How does a small helical protein grip a surface where nonpolar side chains lie among charged and polar ones? It has to cover the oily parts without stranding a charge away from water or a partner. That is the problem at this largely helical site on a MarR family transcriptional regulator from Bacillota, and the candidate is a 66-residue minibinder. All structures and binding outcomes here are computed, and none comes from an experiment.

Target sequence: MATYTHCINFVLTIAQHEVFLTFSETLSKFGITPGQYGVLACLWESQGGITPKEIASALHVENSTISGVLDRMQKQGLVTRILNPENRRSIHVKATAKGMALKEPLLQEVEQLNQQVLQDLTAQEQVQLFNLLRRIKGVSIDTM

Starting binder: MSEAERDFERIIDYLARRTSAAVLESWARSLERILKEVPFGDDEEYRQVYFAMAKAFERAKELRAQ

Modelled complex:
């Protein structure tokens, strides 16, 4: 085996790229990117909205990156900014009625996409894959 | 037809080619719930979701008739 294919960075880059292409293809039918899906997923789980900083933290992106993503999503009518009901100096983001309306079909499509990209793994291998990825140094999943 | 309504129509057409009437009906029922829980005062948001609900039920009915 060539030495570059033994490098964990190259292996993860290849895997991520192929998964991203598959997700992007399907999600484009809903007019969104995988990153925008991630934002919606954060918002669907919140009650009353969450701050842009909390979204950036949950998605492991820079605050400046999330600001641009939110601007585009607001222009698409998927999200809106509101004042925090408990702290009127703080801006929260929440899904619009359109953004909420997409929850059920997007969750179903993402479940099917997960099955598609992982179809050659057994159920046990899928569980182990997620467990092993969480053990890589610096990986922080489900911290929101 | 608004941009949001066109977006929903494209999504419904896509789903109708990939899935069943039952899935479209389930989604339409979830939209029905959203309409009952959305605060009054945003007529455009209400109309957008109502359009999506009505179109999803309509398309499901067409699928069952095939």
């Amino acid at each position: 085996m060539a030495t570059y294919t033994h490098c964990i960075n190259f292996v993860l880059t290849i895997a991520q790229h192929e998964v991203f292409l598959t997700f992007s293809e399907t999600l484009s039918k809903f007019g969104i990117t995988p990153g925008q899906y991630g934002v919606l997923a954060c918002l669907w789980e919140s009650q009353g909205g969450i701050t842009p900083k909390e979204i950036a933290s949950a998605l492991h992106v820079e605050n400046s990156t999330i600001s641009g993503v939110l601007d585009r999503m607001q222009k698409q009518g998927l999200v809106t900014r509101i004042l925090n009901p408990e702290n009127r100096r703080s801006i929260h983001v929440k899904a619009t009625a359109k953004g909420m309306a997409l929850k059920e079909p997007l969750l179903q499509e993402v479940e099917q996409l997960n099955q598609q990209v992982l179809q050659d793994l057994t159920a046990q291998e899928q569980v182990q894959l997620f467990n092993l990825l969480r053990r890589i140094k610096g990986v922080s999943i489900d911290t929101m | 037809m608004s941009e949001a309504e066109r977006d929903f129509e494209r999504i419904i057409d896509y789903l109708a080619r990939r899935t069943s009437a039952a899935v479209l009906e389930s989604w339409a029922r979830s939209l029905e719930r959203i309409l009952k829980e959305v605060p009054f005062g945003d007529d455009e948001e209400y109309r957008q979701v109502y359009f999506a609900m009505a179109k999803a039920f309509e398309r499901a009915k067409e699928l069952r008739a095939q």

Each round mutates the incumbent, the best binder so far, and is judged against it.

Q: Is the I11->A/P39->D variant predicted to be the better binder?

A: No, it is predicted to be far worse. On helix 1, alanine still touches target F30, as isoleucine does, and binder Y14 and L15 gain contacts. Loop position 39 has no steady partner either way, so the contacts do not explain the loss.

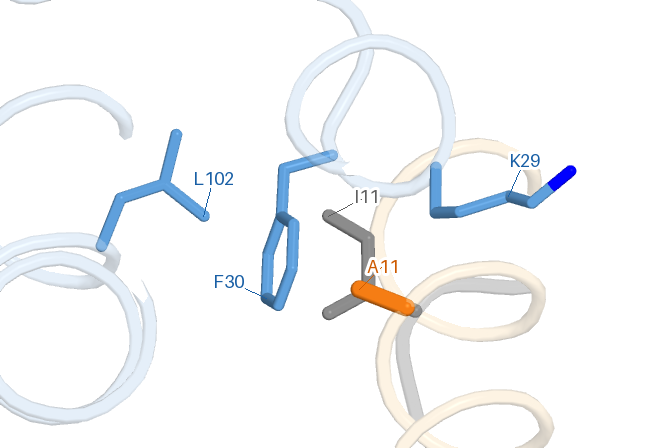
I11->A beside target K29, F30 and L102, with the old side chain gray, the new one orange and target residues blue. Throughout, dashed lines are the polar contacts of just the one model drawn; a bond that most other predictions lack is treated as absent in the text.

Q: Should I be worried or hopeful about L31->K/E45->Q/Q48->P?

A: Worried, as predicted binding worsens sharply. Position 45 keeps its contacts with target A97 and lysine adds a hydrogen bond to the backbone of target A101, but binder S26 loses its bond to target E104. A charge at nonpolar position 31 may be costly, and proline may disturb helix 3.

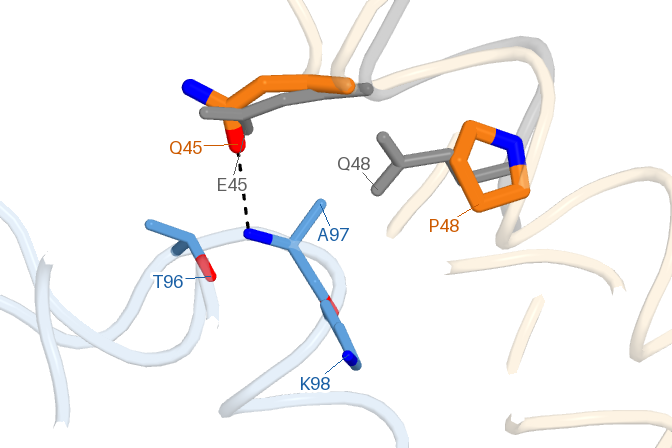
E45->Q/Q48->P near target T96, A97 and K98.

Q: True or false: with L15->M/R18->S/E45->L, the binder holds the target at least as well as the incumbent.

A: False; it is predicted to bind far less well, with no reliable bound pose. Serine is too short and lacks the charge to replace R18's salt bridge with target E109, and leucine's side chain cannot hydrogen-bond to the backbone of target A97. Either could contribute.

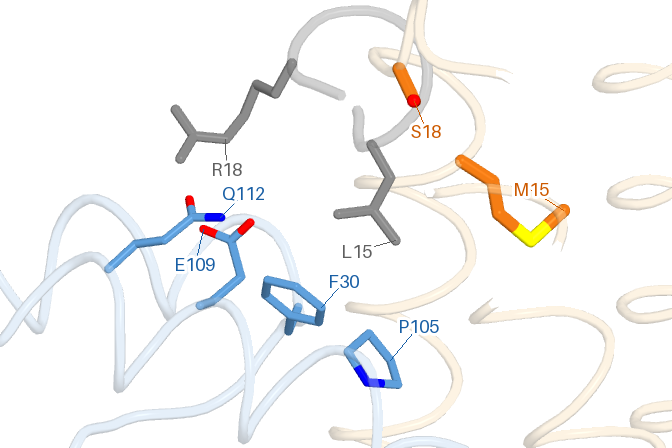
L15->M/R18->S overlaid on the incumbent's pose, with target F30, P105, E109 and Q112.

Q: For I11->Y/L31->Q/V49->L, which way does binding move, if at all?

A: Steeply downward in the prediction, and the binder's placement becomes uncertain. The original residues, one per helix, rest against target F30, A101 and A97 respectively. Extra bulk or polarity may suit these nonpolar contacts poorly.

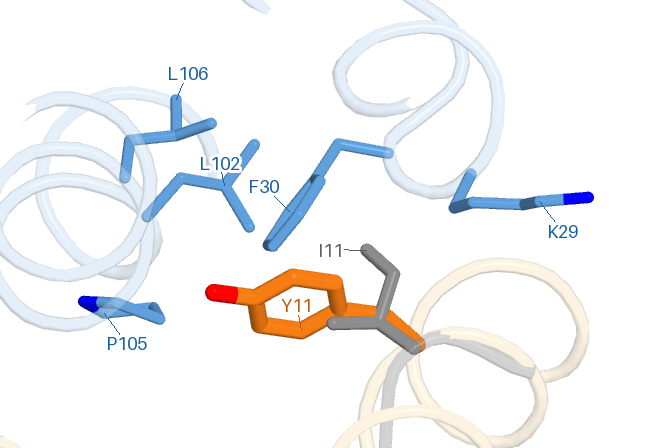
I11->Y overlaid on the incumbent's pose, among target F30, L102, P105 and L106.

Q: If we introduce F8->D/E45->Y, should we expect the binder to improve?

A: No, expect a large decline, with no dependable pose. Binder F8 spreads its ring across target K98, A101 and L102, a patch that small, charged aspartate would probably cover badly. The tyrosine at 45 may share the blame.

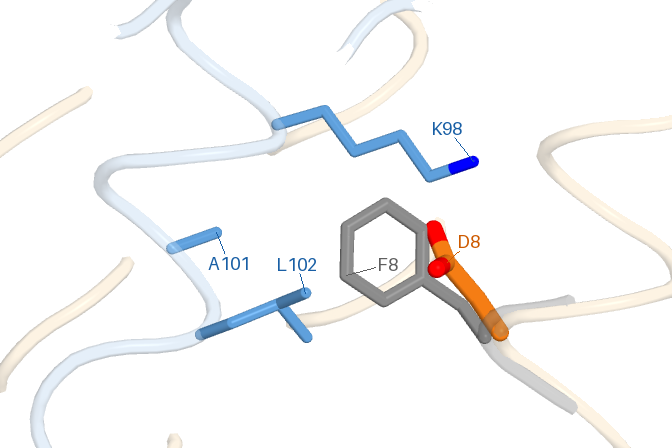
F8->D overlaid on the incumbent's pose, facing target K98, A101 and L102.

Q: Could you help me understand how Y14->L/L15->F affects recognition of the target?

A: Predicted recognition suffers greatly. Leucine at 14 keeps target F30 but loses K29, while phenylalanine at 15 reaches target E104, P105 and Q108. Despite further new contacts, binder D7's salt bridge to target K98 and S26's hydrogen bond to target E104 disappear, suggesting that the interface shifts at the expense of its polar pairs.

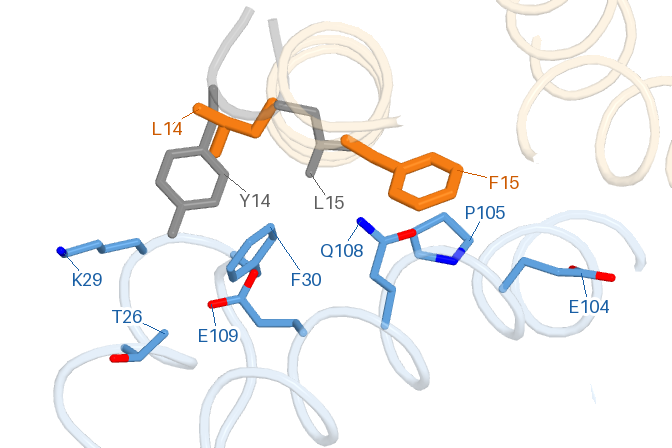
Y14->L/L15->F with target K29, F30, E104, P105 and Q108.

Q: Does W27->R/L31->A come out as the better binder?

A: No, it is predicted far worse and cannot be placed with confidence. In the incumbent's helix 2, W27 lies against target P105 and hydrogen-bonds to the backbone of target A101, which L31 also touches. Replacing both probably strips away much of this helix's nonpolar footing.

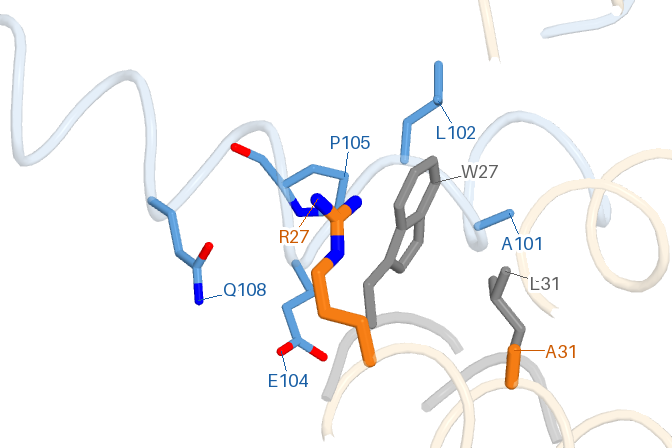
W27->R/L31->A overlaid on the incumbent's pose, near target A101, E104 and P105.

Q: Is there any reason to worry about V49->L/A65->E?

A: Yes, binding is predicted to worsen. Leucine meets target A97 just as valine does, binder I34 now touches it too, and position 65 makes no lasting contact. The contacts offer no clear cause.

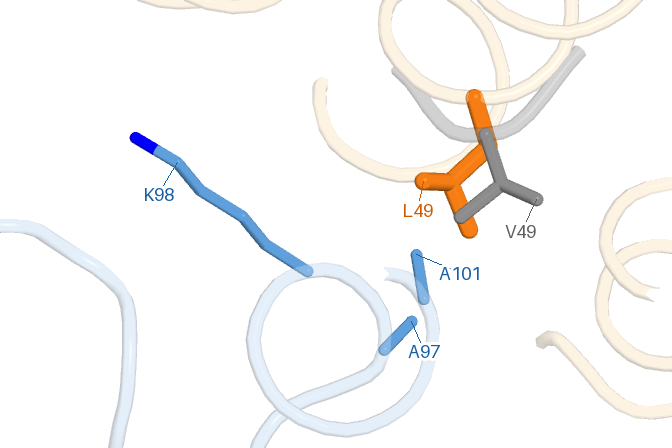
V49->L beside target A97, K98 and A101.

Q: True or false: with I11->L/R18->I/E45->K, the binder no longer matches the incumbent.

A: True; modelled binding is far weaker, and no trustworthy pose emerges. Isoleucine at 18 cannot form the salt bridge with target E109, lysine reverses the charge at 45, and leucine alters the shape offered to target F30. Their effects cannot be separated.

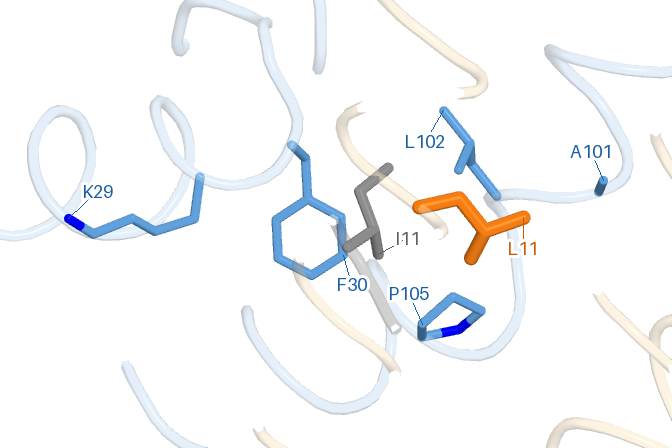
I11->L overlaid on the incumbent's pose, with target F30, A101, L102 and P105.

Q: For A4->S/I34->V/F40->D, what is the direction of any change in binding?

A: Upward: predicted binding improves, and this variant becomes the incumbent. Serine on helix 1 stays against target K98 and adds a hydrogen bond to it. Valine on helix 2 keeps target M100 and also meets A97, while loop position 40 has no steady contact before or after. Both additions plausibly help, though no mutation is tested alone.

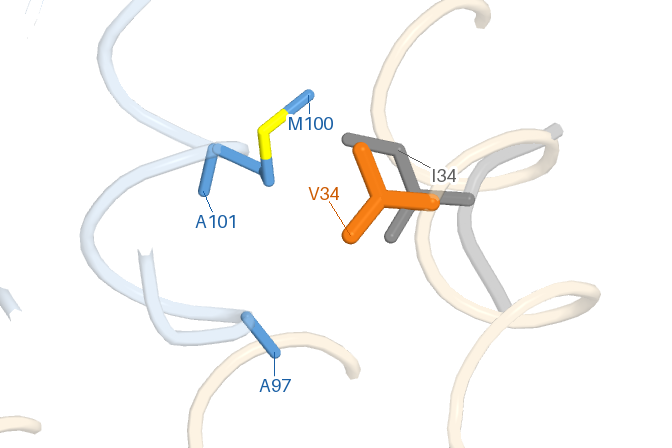
I34->V beside target A97, M100 and A101.

Q: Should we expect an improvement from Y14->W/S30->Y?

A: No, expect a steep decline, with the bound arrangement unresolved. Binder Y14 lies on target K29 and F30, and binder S30 hydrogen-bonds to target E104. Both replacements are larger, so crowding at either is possible.

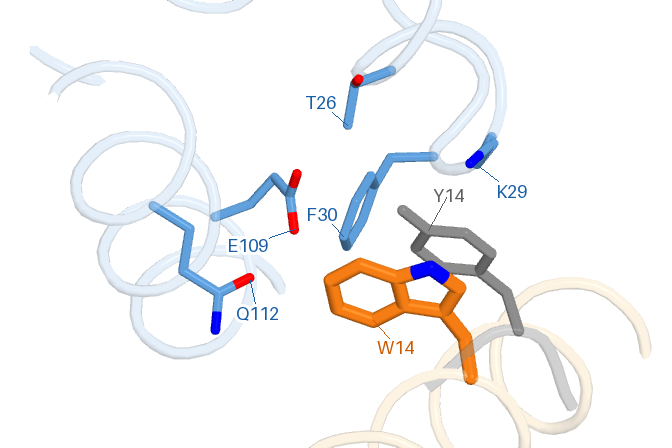
Y14->W with target T26, K29, F30, E109 and Q112.

Q: I wonder what I11->A/V23->A does to recognition of the target.

A: Predicted recognition is essentially unchanged, so the incumbent stays. Alanine at 11 still touches target F30, and added packing by binder Y14 and L15 may offset binder S30's lost bond to target E104. Position 23 gives up only a glancing contact with target Q108. This tolerance points toward P39->D as the first round's problem, although the backgrounds differ.

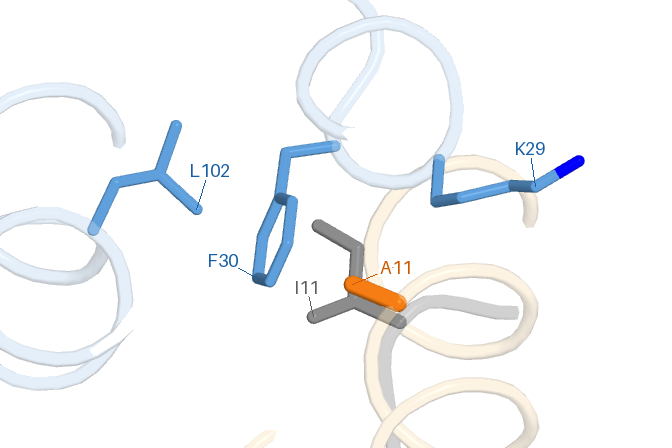
I11->A near target K29, F30 and L102.

Q: Is Y14->W/S26->R predicted to make the better binder?

A: Yes, it is predicted better, and both mutations join the incumbent. Tryptophan's broader ring keeps target K29 and F30 and extends to T26 and E109. Arginine trades serine's hydrogen bond with target E104 for packing there and a bond to target Q108. Binder W27 also gains contact with E104, while binder S30 loses its bond to it. Since tryptophan fits here, S30->Y is the likelier culprit in the earlier pairing.

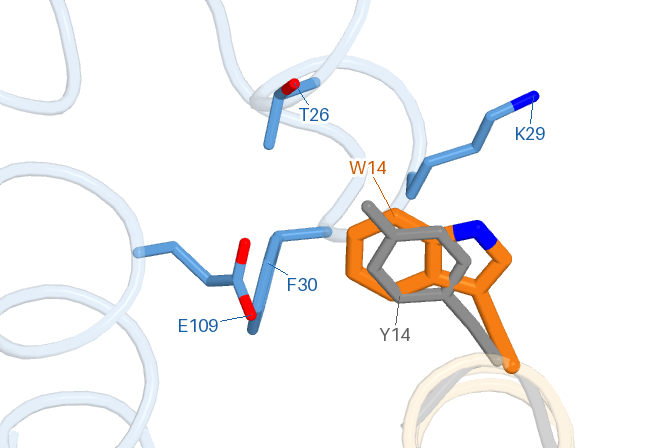
Y14->W among target T26, K29, F30 and E109.

Q: Should F8->L/R26->H/V49->I worry me or encourage me?

A: It should worry you: predicted binding falls heavily, and no convincing pose remains. Leucine offers target K98, A101 and L102 less surface than phenylalanine, and histidine may fall short of target Q108. Isoleucine also adds bulk beside target A97.

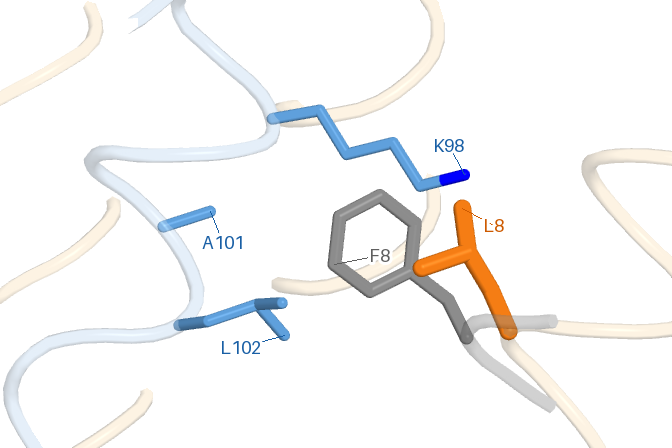
F8->L overlaid on the incumbent's pose, with target K98, A101 and L102.

Q: True or false: D7->E/R26->I/V38->A binds at least as well as the incumbent.

A: False; computed binding is far poorer, and its geometry is uncertain. Glutamate keeps the charge but may be too long for D7's pairing with target K98, and isoleucine's side chain cannot hydrogen-bond to target Q108. The binder's loop residue V38 only grazes target A97 to begin with.

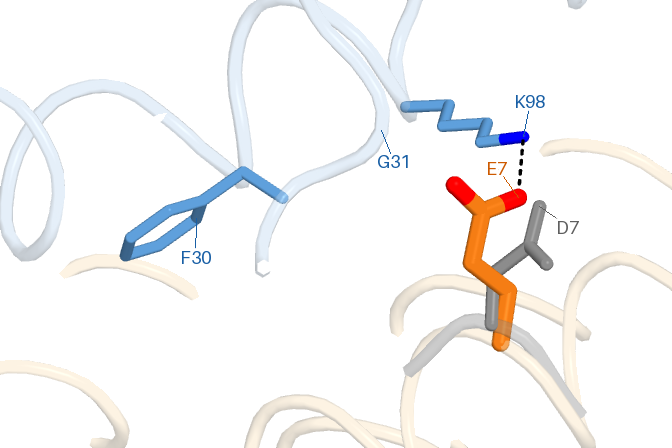
D7->E near target F30, G31 and K98.

Q: In which direction, if any, does D7->A/I11->A/W14->Y move binding?

A: Downward, by a large predicted margin. The salt bridge from position 7 to target K98 vanishes, tyrosine loses tryptophan's contact with target E109, and binder W27 parts from target E104. These seem likelier causes than alanine at 11, which still meets target F30 and is tolerated in an earlier round.

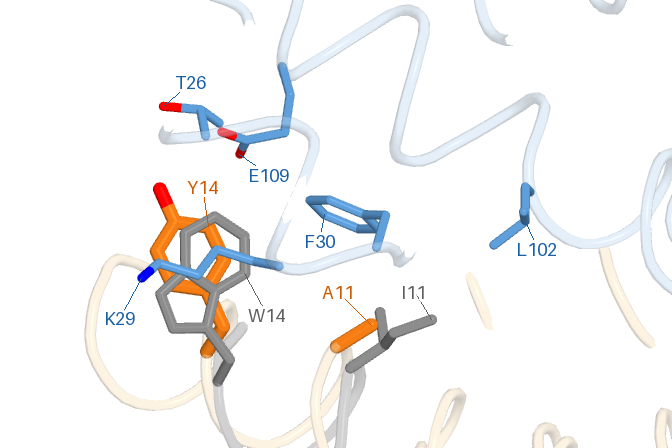
I11->A/W14->Y with target T26, K29, F30, L102 and E109.

Q: If we introduce I11->V/V49->D, is improvement expected?

A: No, expect a large decline, without a credible pose. Aspartate puts a charge where valine rests against target A97, probably at a cost in lost hydration. Trimming position 11 beside target F30 looks milder, but is not tested separately.

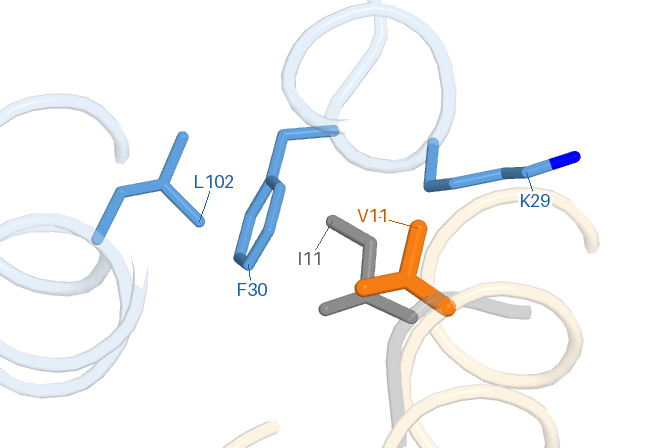
I11->V overlaid on the incumbent's pose, beside target K29, F30 and L102.

Q: Which design is best overall?

A: The one carrying A4->S/Y14->W/S26->R/I34->V/F40->D, which is predicted to bind better than the start and has a confidently modelled interface.

Its sequence: MSESERDFERIIDWLARRTSAAVLERWARSLERVLKEVPDGDDEEYRQVYFAMAKAFERAKELRAQ

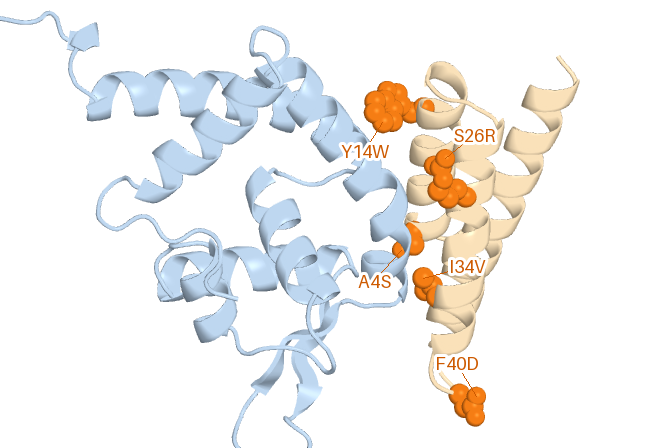
The whole final complex, with the target pale blue, the binder pale orange and side chains that differ from the start as orange spheres.

Q: What does this target want from a binder?

A: The predictions favor broad aromatic side chains: binder F8 on target K98, A101 and L102, binder W14 across target T26, K29, F30 and E109, and binder W27 on target E104 and P105, with a hydrogen bond to A101's backbone. Aliphatic binder residues I11, L31, V34 and V49 fill in against target F30, A101, M100 and A97, and position 11 can accept alanine in at least one setting.

Around this packing, they favor matched polar groups: binder S4 and D7 for target K98, binder R18 for target E109, and binder R26 for target Q108. They disfavor variants that put charge at binder positions 8, 27, 31 or 49, enlarge 30 or 49, remove either salt bridge, or place proline in helix 3. Because every round combines mutations, each single-position preference remains an inference.